Engineer: What surface does this minibinder cover?

Analyst: A patch of UPF0045 protein MJ1052 from Methanocaldococcus jannaschii, where strands, neighboring helices and a methionine-bearing loop meet. Every structure and outcome here is a computed prediction, with no binding measured.

Engineer: The target is: MIFMRKVVAEVSIIPLGKGASVSKYVKKAIEVFKKYDLKVETNAMGTVLEGDLDEILKAFKEAHSTVLNDVDRVVSSLKIDERKDKENTIERKLKAIGEL

Our first reference, the 79-residue starting binder, is: QNGLSKEERRAIRLQRLQNGAREFAQIAREDGREGEEIEELLQDFYDQYKAHAELAGDPEDEEYTYEEIKAIFEEALAQ

Predicted starting complex, target first:
């Protein structure tokens, strides 16, 4: 029995040089994320994932690779926000921003 | 999301757009892009935004125009 702290990650998968066709590759990446035991929140420029760090890393690698199968260049980034002193949830992060 | 005001949603979207624009600006710098290659990357940025806004279900009356997206991208390039 393993305790697994959830983390929040901001993910960007950017296929370059595909113009208006980029939407189908964004959809493919999100479909990959949804296969994992993760909370998936799409926003204006990327995807936020909440869940186990190992699941996030696996999902990120698969999404990048899946898109790269169909395009010549993908630039991807992953920012992991993990803290021990508060709950790591998408809701907490959105509420903090919304208090502006 | 639920419970957020229209102004709060706009602030979150703007911050995300500015972060994305900096990411694209860095690609431009690392590639040494000039002229038409900058314009191609701007189009990639706009298309990335449109794809995500559609998938996020953003209301059409809250969407950023191409000119607004271009201004955000150009500001990031100037940084």
């Amino acid at each position: 029995m393993i305790f697994m702290r959830k983390v929040v990650a901001e993910v960007s998968i950017i296929p370059l040089g595909k113009g208006a066709s980029v939407s189908k590759y964004v959809k493919k990446a999100i479909e990959v994320f949804k296969k994992y035991d993760l909370k998936v929140e799409t926003n204006a420029m990327g995807t936020v994932l909440e869940g186990d760090l190992d699941e996030i890393l696996k999902a990120f690698k698969e999404a990048h690779s899946t898109v790269l199968n169909d395009v010549d260049r993908v630039v991807s980034s992953l920012k992991i926000d993990e803290r021990k002193d508060k709950e790591n949830t998408i809701e907490r992060k959105l509420k903090a921003i919304g208090e502006l | 999301q639920n419970g957020l005001s229209k102004e709060e949603r706009r602030a979150i979207r703007l911050q995300r757009l500015q972060n994305g624009a900096r990411e694209f600006a860095q690609i431009a710098r690392e590639d040494g892009r000039e002229g038409e290659e900058i314009e191609e990357l701007l189009q990639d940025f706009y298309d990335q935004y449109k794809a995500h806004a559609e998938l996020a279900g953003d209301p059409e009356d809250e969407e950023y125009t191409y000119e607004e997206i271009k201004a955000i991208f150009e500001e990031a390039l100037a940084q």

Each candidate modifies the reference, the best binder so far. What about serine in place of Gly20 in helix 1 and valine in place of Leu41 in helix 2?

Analyst: A predicted loss. Ser20 rests against target Met45, which glycine only grazes, but the shorter Val41 gives up a faint contact with target Leu16. Either substitution could be responsible.

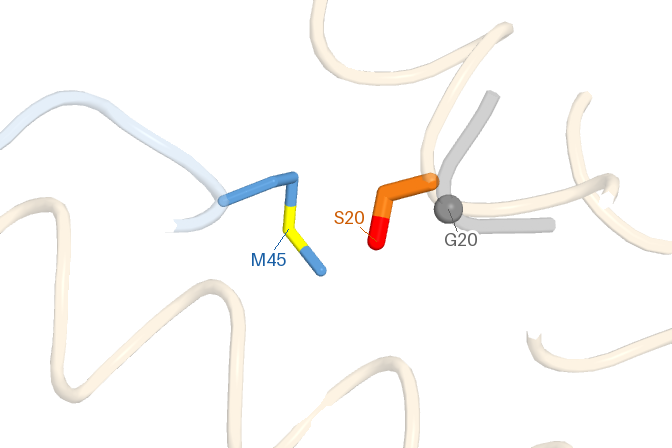
Serine in place of Gly20 near target Met45, with the old side chain gray, the new orange and the target blue. Only one of the repeated predictions is pictured each time, with dashes for its possible hydrogen bonds; only those that persist from model to model count as bonds in the text.

Engineer: Arginine in place of Phe45 and methionine in place of Leu55, both in helix 2?

Analyst: That underperforms badly in silico. Phe45 originally covers target Met45, and Leu55 meets target Val26, Lys27 and Ile30. Charge beside methionine may be costly, but the candidate cannot be placed reliably.

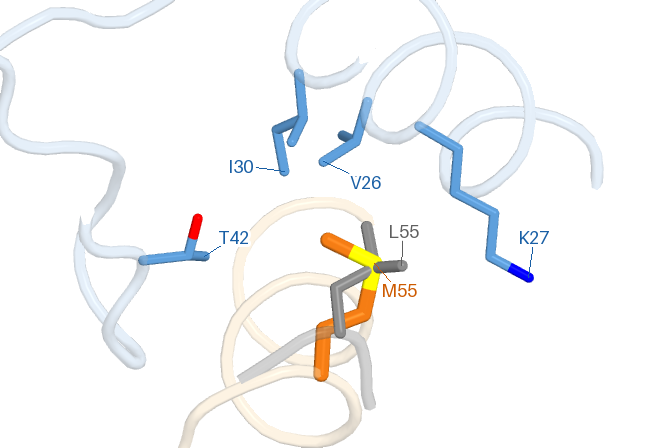
Methionine in place of Leu55, near target Val26, Lys27 and Ile30.

Engineer: Across both helices, methionine in place of Glu23, tyrosine in place of Phe24, methionine in place of Gln48 and arginine in place of Ala51?

Analyst: The calculation strongly disfavors them. In the reference, Glu23 hydrogen-bonds to target Ser12 and Ser77, while the others meet target Ile13, Ile14, Ser23, Val26 and Met45. The new arrangement is too uncertain to assign blame.

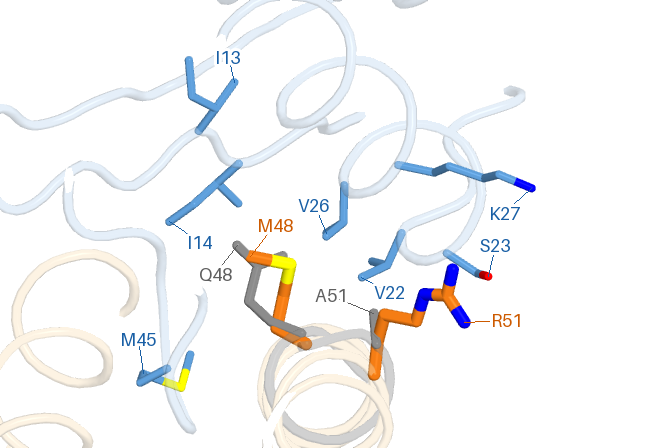
Methionine in place of Gln48 and arginine in place of Ala51, near target Ile14, Ser23 and Val26.

Engineer: Isoleucine in place of Glu8, glutamate in place of loop residue Arg33, methionine in place of Asp44 and glutamine in place of Phe45?

Analyst: This is expected to be a weaker binder. Glu33 removes a like charge near target Arg73, but Met44 forfeits a hydrogen bond to target Gly17, and Gln45 hardly reaches target Met45. Those losses may outweigh the relief.

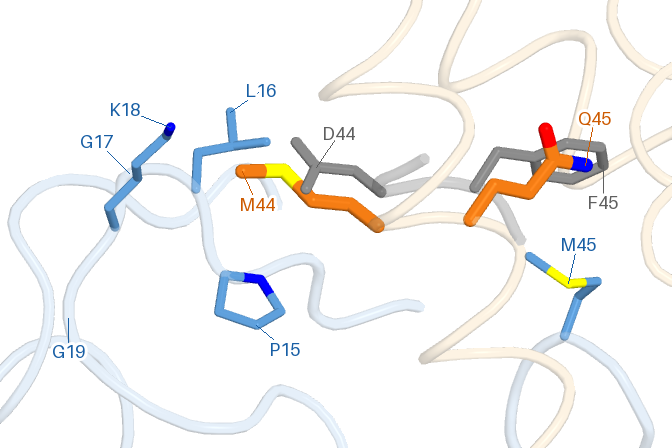
Methionine in place of Asp44 and glutamine in place of Phe45, near target Gly17 and Met45.

Engineer: Threonine in place of Phe24 and aspartate in place of Leu55?

Analyst: Essentially no predicted change. Thr24 loses most of the packing against target Ile14. Asp55 gains a salt bridge to target Lys34 and a hydrogen bond to target Thr42, though it approaches the target's negative Glu31. These effects may cancel.

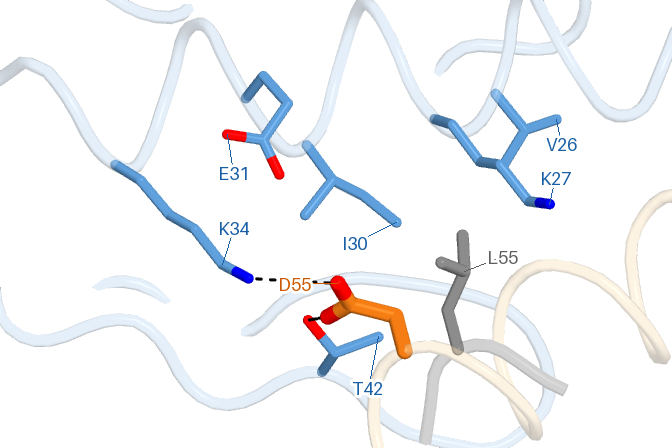
Aspartate in place of Leu55, near target Glu31, Lys34 and Thr42.

Engineer: Asparagine in place of Gln1 and methionine in place of Phe24?

Analyst: It is predicted to bind more weakly. The binder's first residue stays free, and Met24 still meets target Ile14. A flexible chain may cover that strand less well than a ring, and binder Gln48 also loses its contacts.

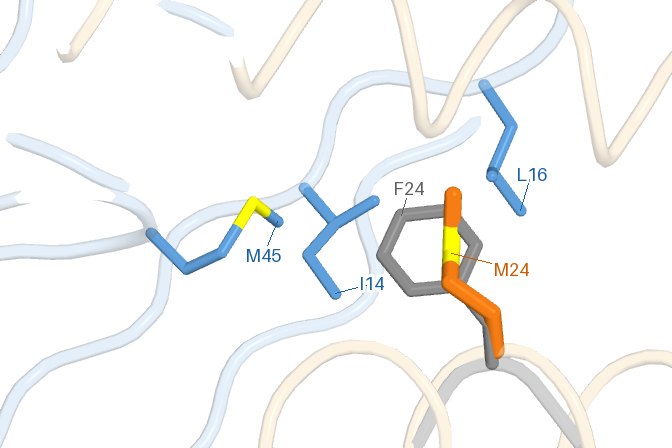
Methionine in place of Phe24, near target Ile14, Leu16 and Met45.

Engineer: In helix 2, threonine in place of Asp44 and methionine in place of Gln48?

Analyst: A large predicted gain, making this the new reference. Both old side chains hydrogen-bond to the target backbone. Thr44 makes only glancing contacts, while Met48 nestles among target Ile14, Pro15, Val22 and Met45. Filling that nonpolar patch probably outweighs the lost bonds, although neither substitution appears alone.

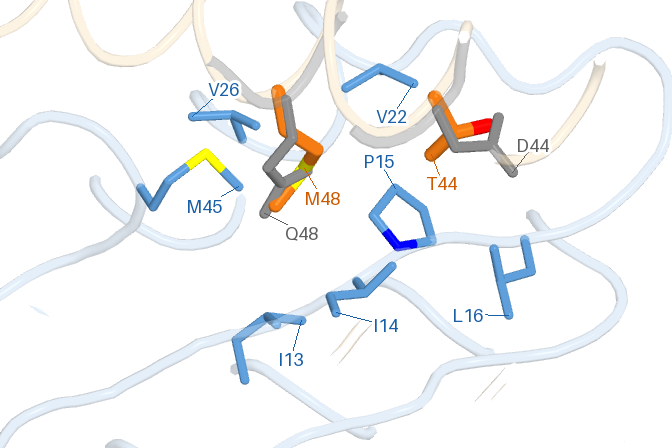
Methionine in place of Gln48 and threonine in place of Asp44, near target Ile14, Pro15 and Val22.

Engineer: Histidine in place of Arg13, glutamine in place of Arg16, lysine in place of Gly20 and aspartate in place of Ala56?

Analyst: The calculation rates it about level, so the reference stands. Gln16, Lys20 and Asp56 hydrogen-bond to target Ala44, Ser12 and Thr42, respectively. Perhaps offsetting this, the salt bridge from Arg16 to target Glu10 disappears, as do binder Glu23's hydrogen bonds.

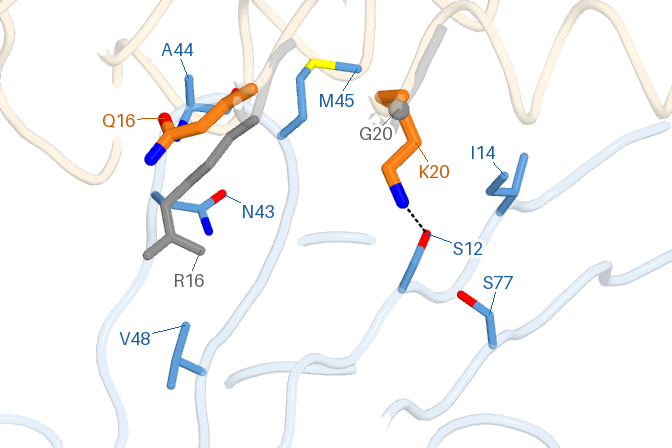
Glutamine in place of Arg16 and lysine in place of Gly20, near target Ser12, Ala44 and Met45.

Engineer: Asparagine in place of Glu23, tryptophan in place of Met48, tyrosine in place of Ala51 and glutamine in place of Leu55?

Analyst: A large predicted loss. The rings reach more of the target, but Asn23 drops the serine hydrogen bonds, Gln55 leaves target Lys27, and binder His52 loses target Val26 and Thr42. The added bulk may displace helix 2.

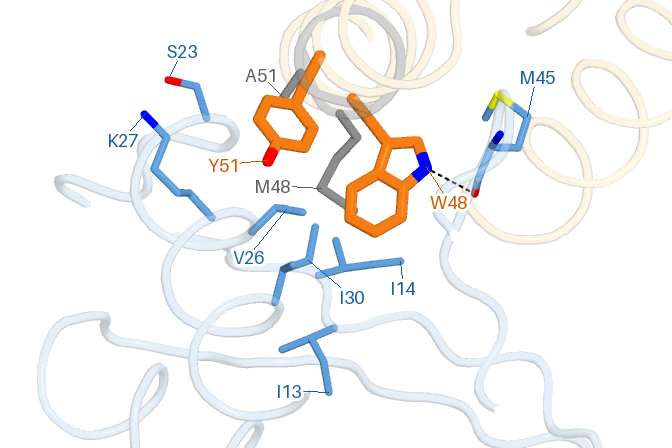
Tryptophan in place of Met48 and tyrosine in place of Ala51, near target Ile14, Val26 and Ile30.

Engineer: Glutamine in place of both Arg13 and Arg16 in helix 1, with glutamate in place of Asp47?

Analyst: That slightly outperforms the reference in silico and replaces it. Both glutamines lie against target Ala44, and Gln16 trades the Glu10 salt bridge for a backbone hydrogen bond there. Glu47 keeps the contact with target Val22. Shorter, neutral side chains may suit the target loop.

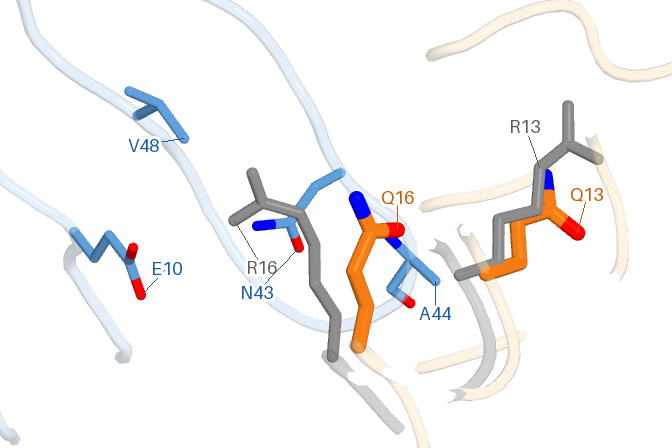
Glutamine in place of Arg13 and Arg16, near target Glu10, Asn43 and Ala44.

Engineer: Glutamine in place of Glu8, arginine in place of Gln15, methionine in place of Phe45 and isoleucine in place of loop residue Asp58?

Analyst: Slightly favored by the calculation, so all four carry forward. Ile58 adds a nonpolar contact with target Ala44, which may help. Gln8 stays free, Arg15 skims target Ile97 and Leu100, and binder Met45 only brushes target Met45, which binder Tyr49 now covers.

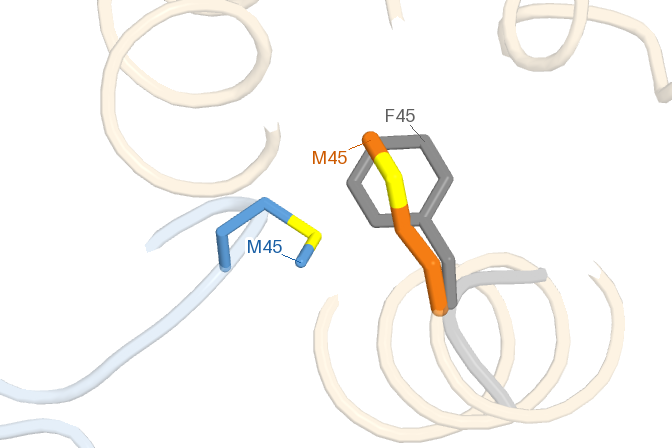
Methionine in place of binder Phe45, beside target Met45.

Engineer: Along helix 2, arginine in place of Met45, methionine in place of Glu47, valine in place of His52 and tyrosine in place of Ala56?

Analyst: This is predicted to bind far more weakly. Arg45 and Tyr56 gain hydrogen bonds, but Val52 lacks histidine's reach to target Val26, Ala44, Met45 and Gly46. Losing that span between helix and loop is a plausible cause.

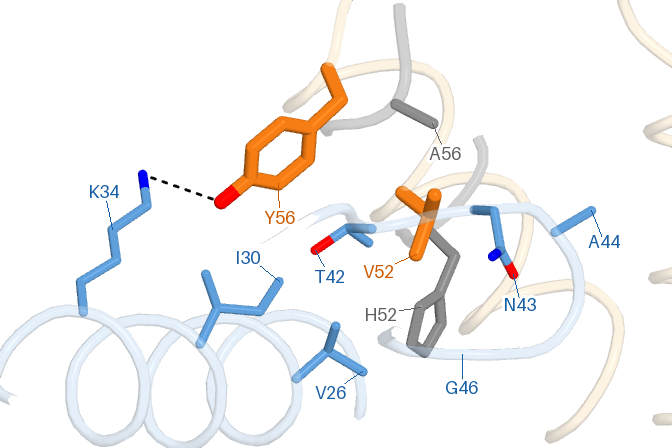
Valine in place of His52 and tyrosine in place of Ala56, near target Val26, Lys34 and Thr42.

Engineer: Glutamate in place of both Gln16 and Lys50, with isoleucine in place of Ala56?

Analyst: Predicted binding barely moves, and the reference stays. Glu16 preserves the hydrogen bond to target Ala44, position 50 remains off the interface, and Ile56 meets target Thr42 and Asn43 just as alanine does.

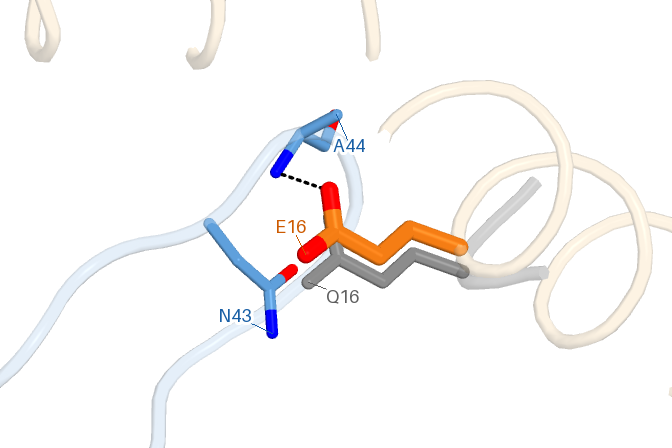
Glutamate in place of Gln16, near target Asn43 and Ala44.

Engineer: Leucine in place of Ile12, tyrosine in place of His52 and asparagine in place of Ala56?

Analyst: About even in silico, so none is kept. Leu12 retains target Ile97, and Tyr52 retains histidine's partners, suggesting another ring can serve. Asn56 adds hydrogen bonds to target Thr42 and Asn43, while binder Ile58 loses target Ala44.

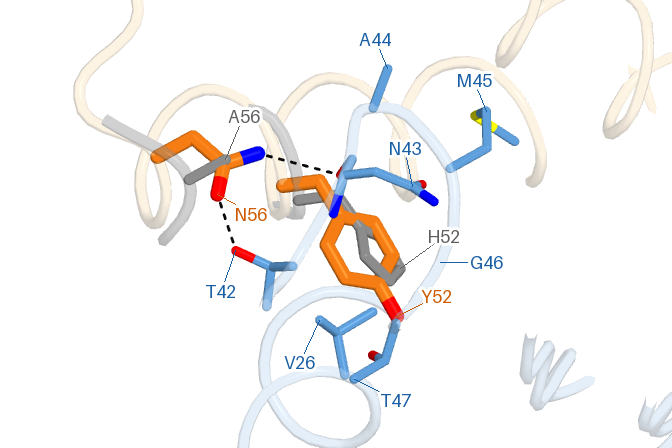
Tyrosine in place of His52 and asparagine in place of Ala56, near target Val26, Thr42 and Asn43.

Engineer: Which design comes out best?

Analyst: The one carrying Gln8, Gln13, Arg15, Gln16, Thr44, Met45, Glu47, Met48 and Ile58, expected to be a far stronger binder than the start: QNGLSKEQRRAIQLRQLQNGAREFAQIAREDGREGEEIEELLQTMYEMYKAHAELAGIPEDEEYTYEEIKAIFEEALAQ

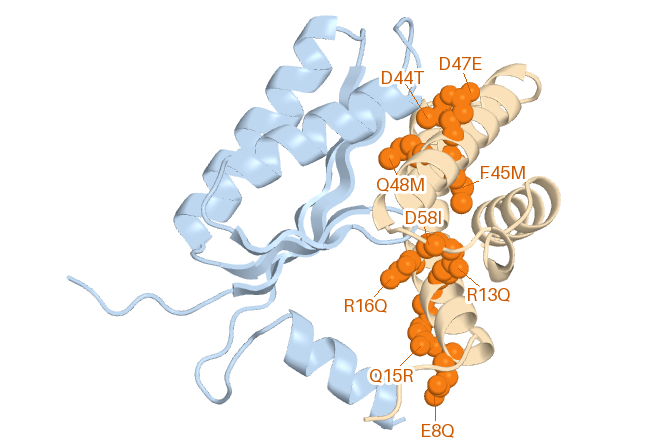
The final complex, with the target pale blue, the binder pale orange and the substituted side chains as orange spheres.

Engineer: What does this target want from a binder?

Analyst: Substitutions come in groups, so individual preferences are inferred. On helix 2, the predictions favor a flexible nonpolar residue at 48 against target Ile14 and Val22, a ring at 52 spanning target Val26 and the Met45 loop, and a small residue at 51. Binder Gln13, Gln16, Leu17, Tyr49 and Ile58 surround that loop with packing and a backbone hydrogen bond. Along the target's strands, the favored design keeps nonpolar Phe24 and Ile27, with Glu23 facing the serines and Asp31 pairing with target Arg73.

Binder position 56 tolerates several side chains, though extra hydrogen bonds there bring no clear predicted gain. The features to avoid, seen only in disfavored candidates, are arginine or glutamine at binder position 45, tryptophan at 48, valine at 52, and bulk at 51 combined with replacing Glu23.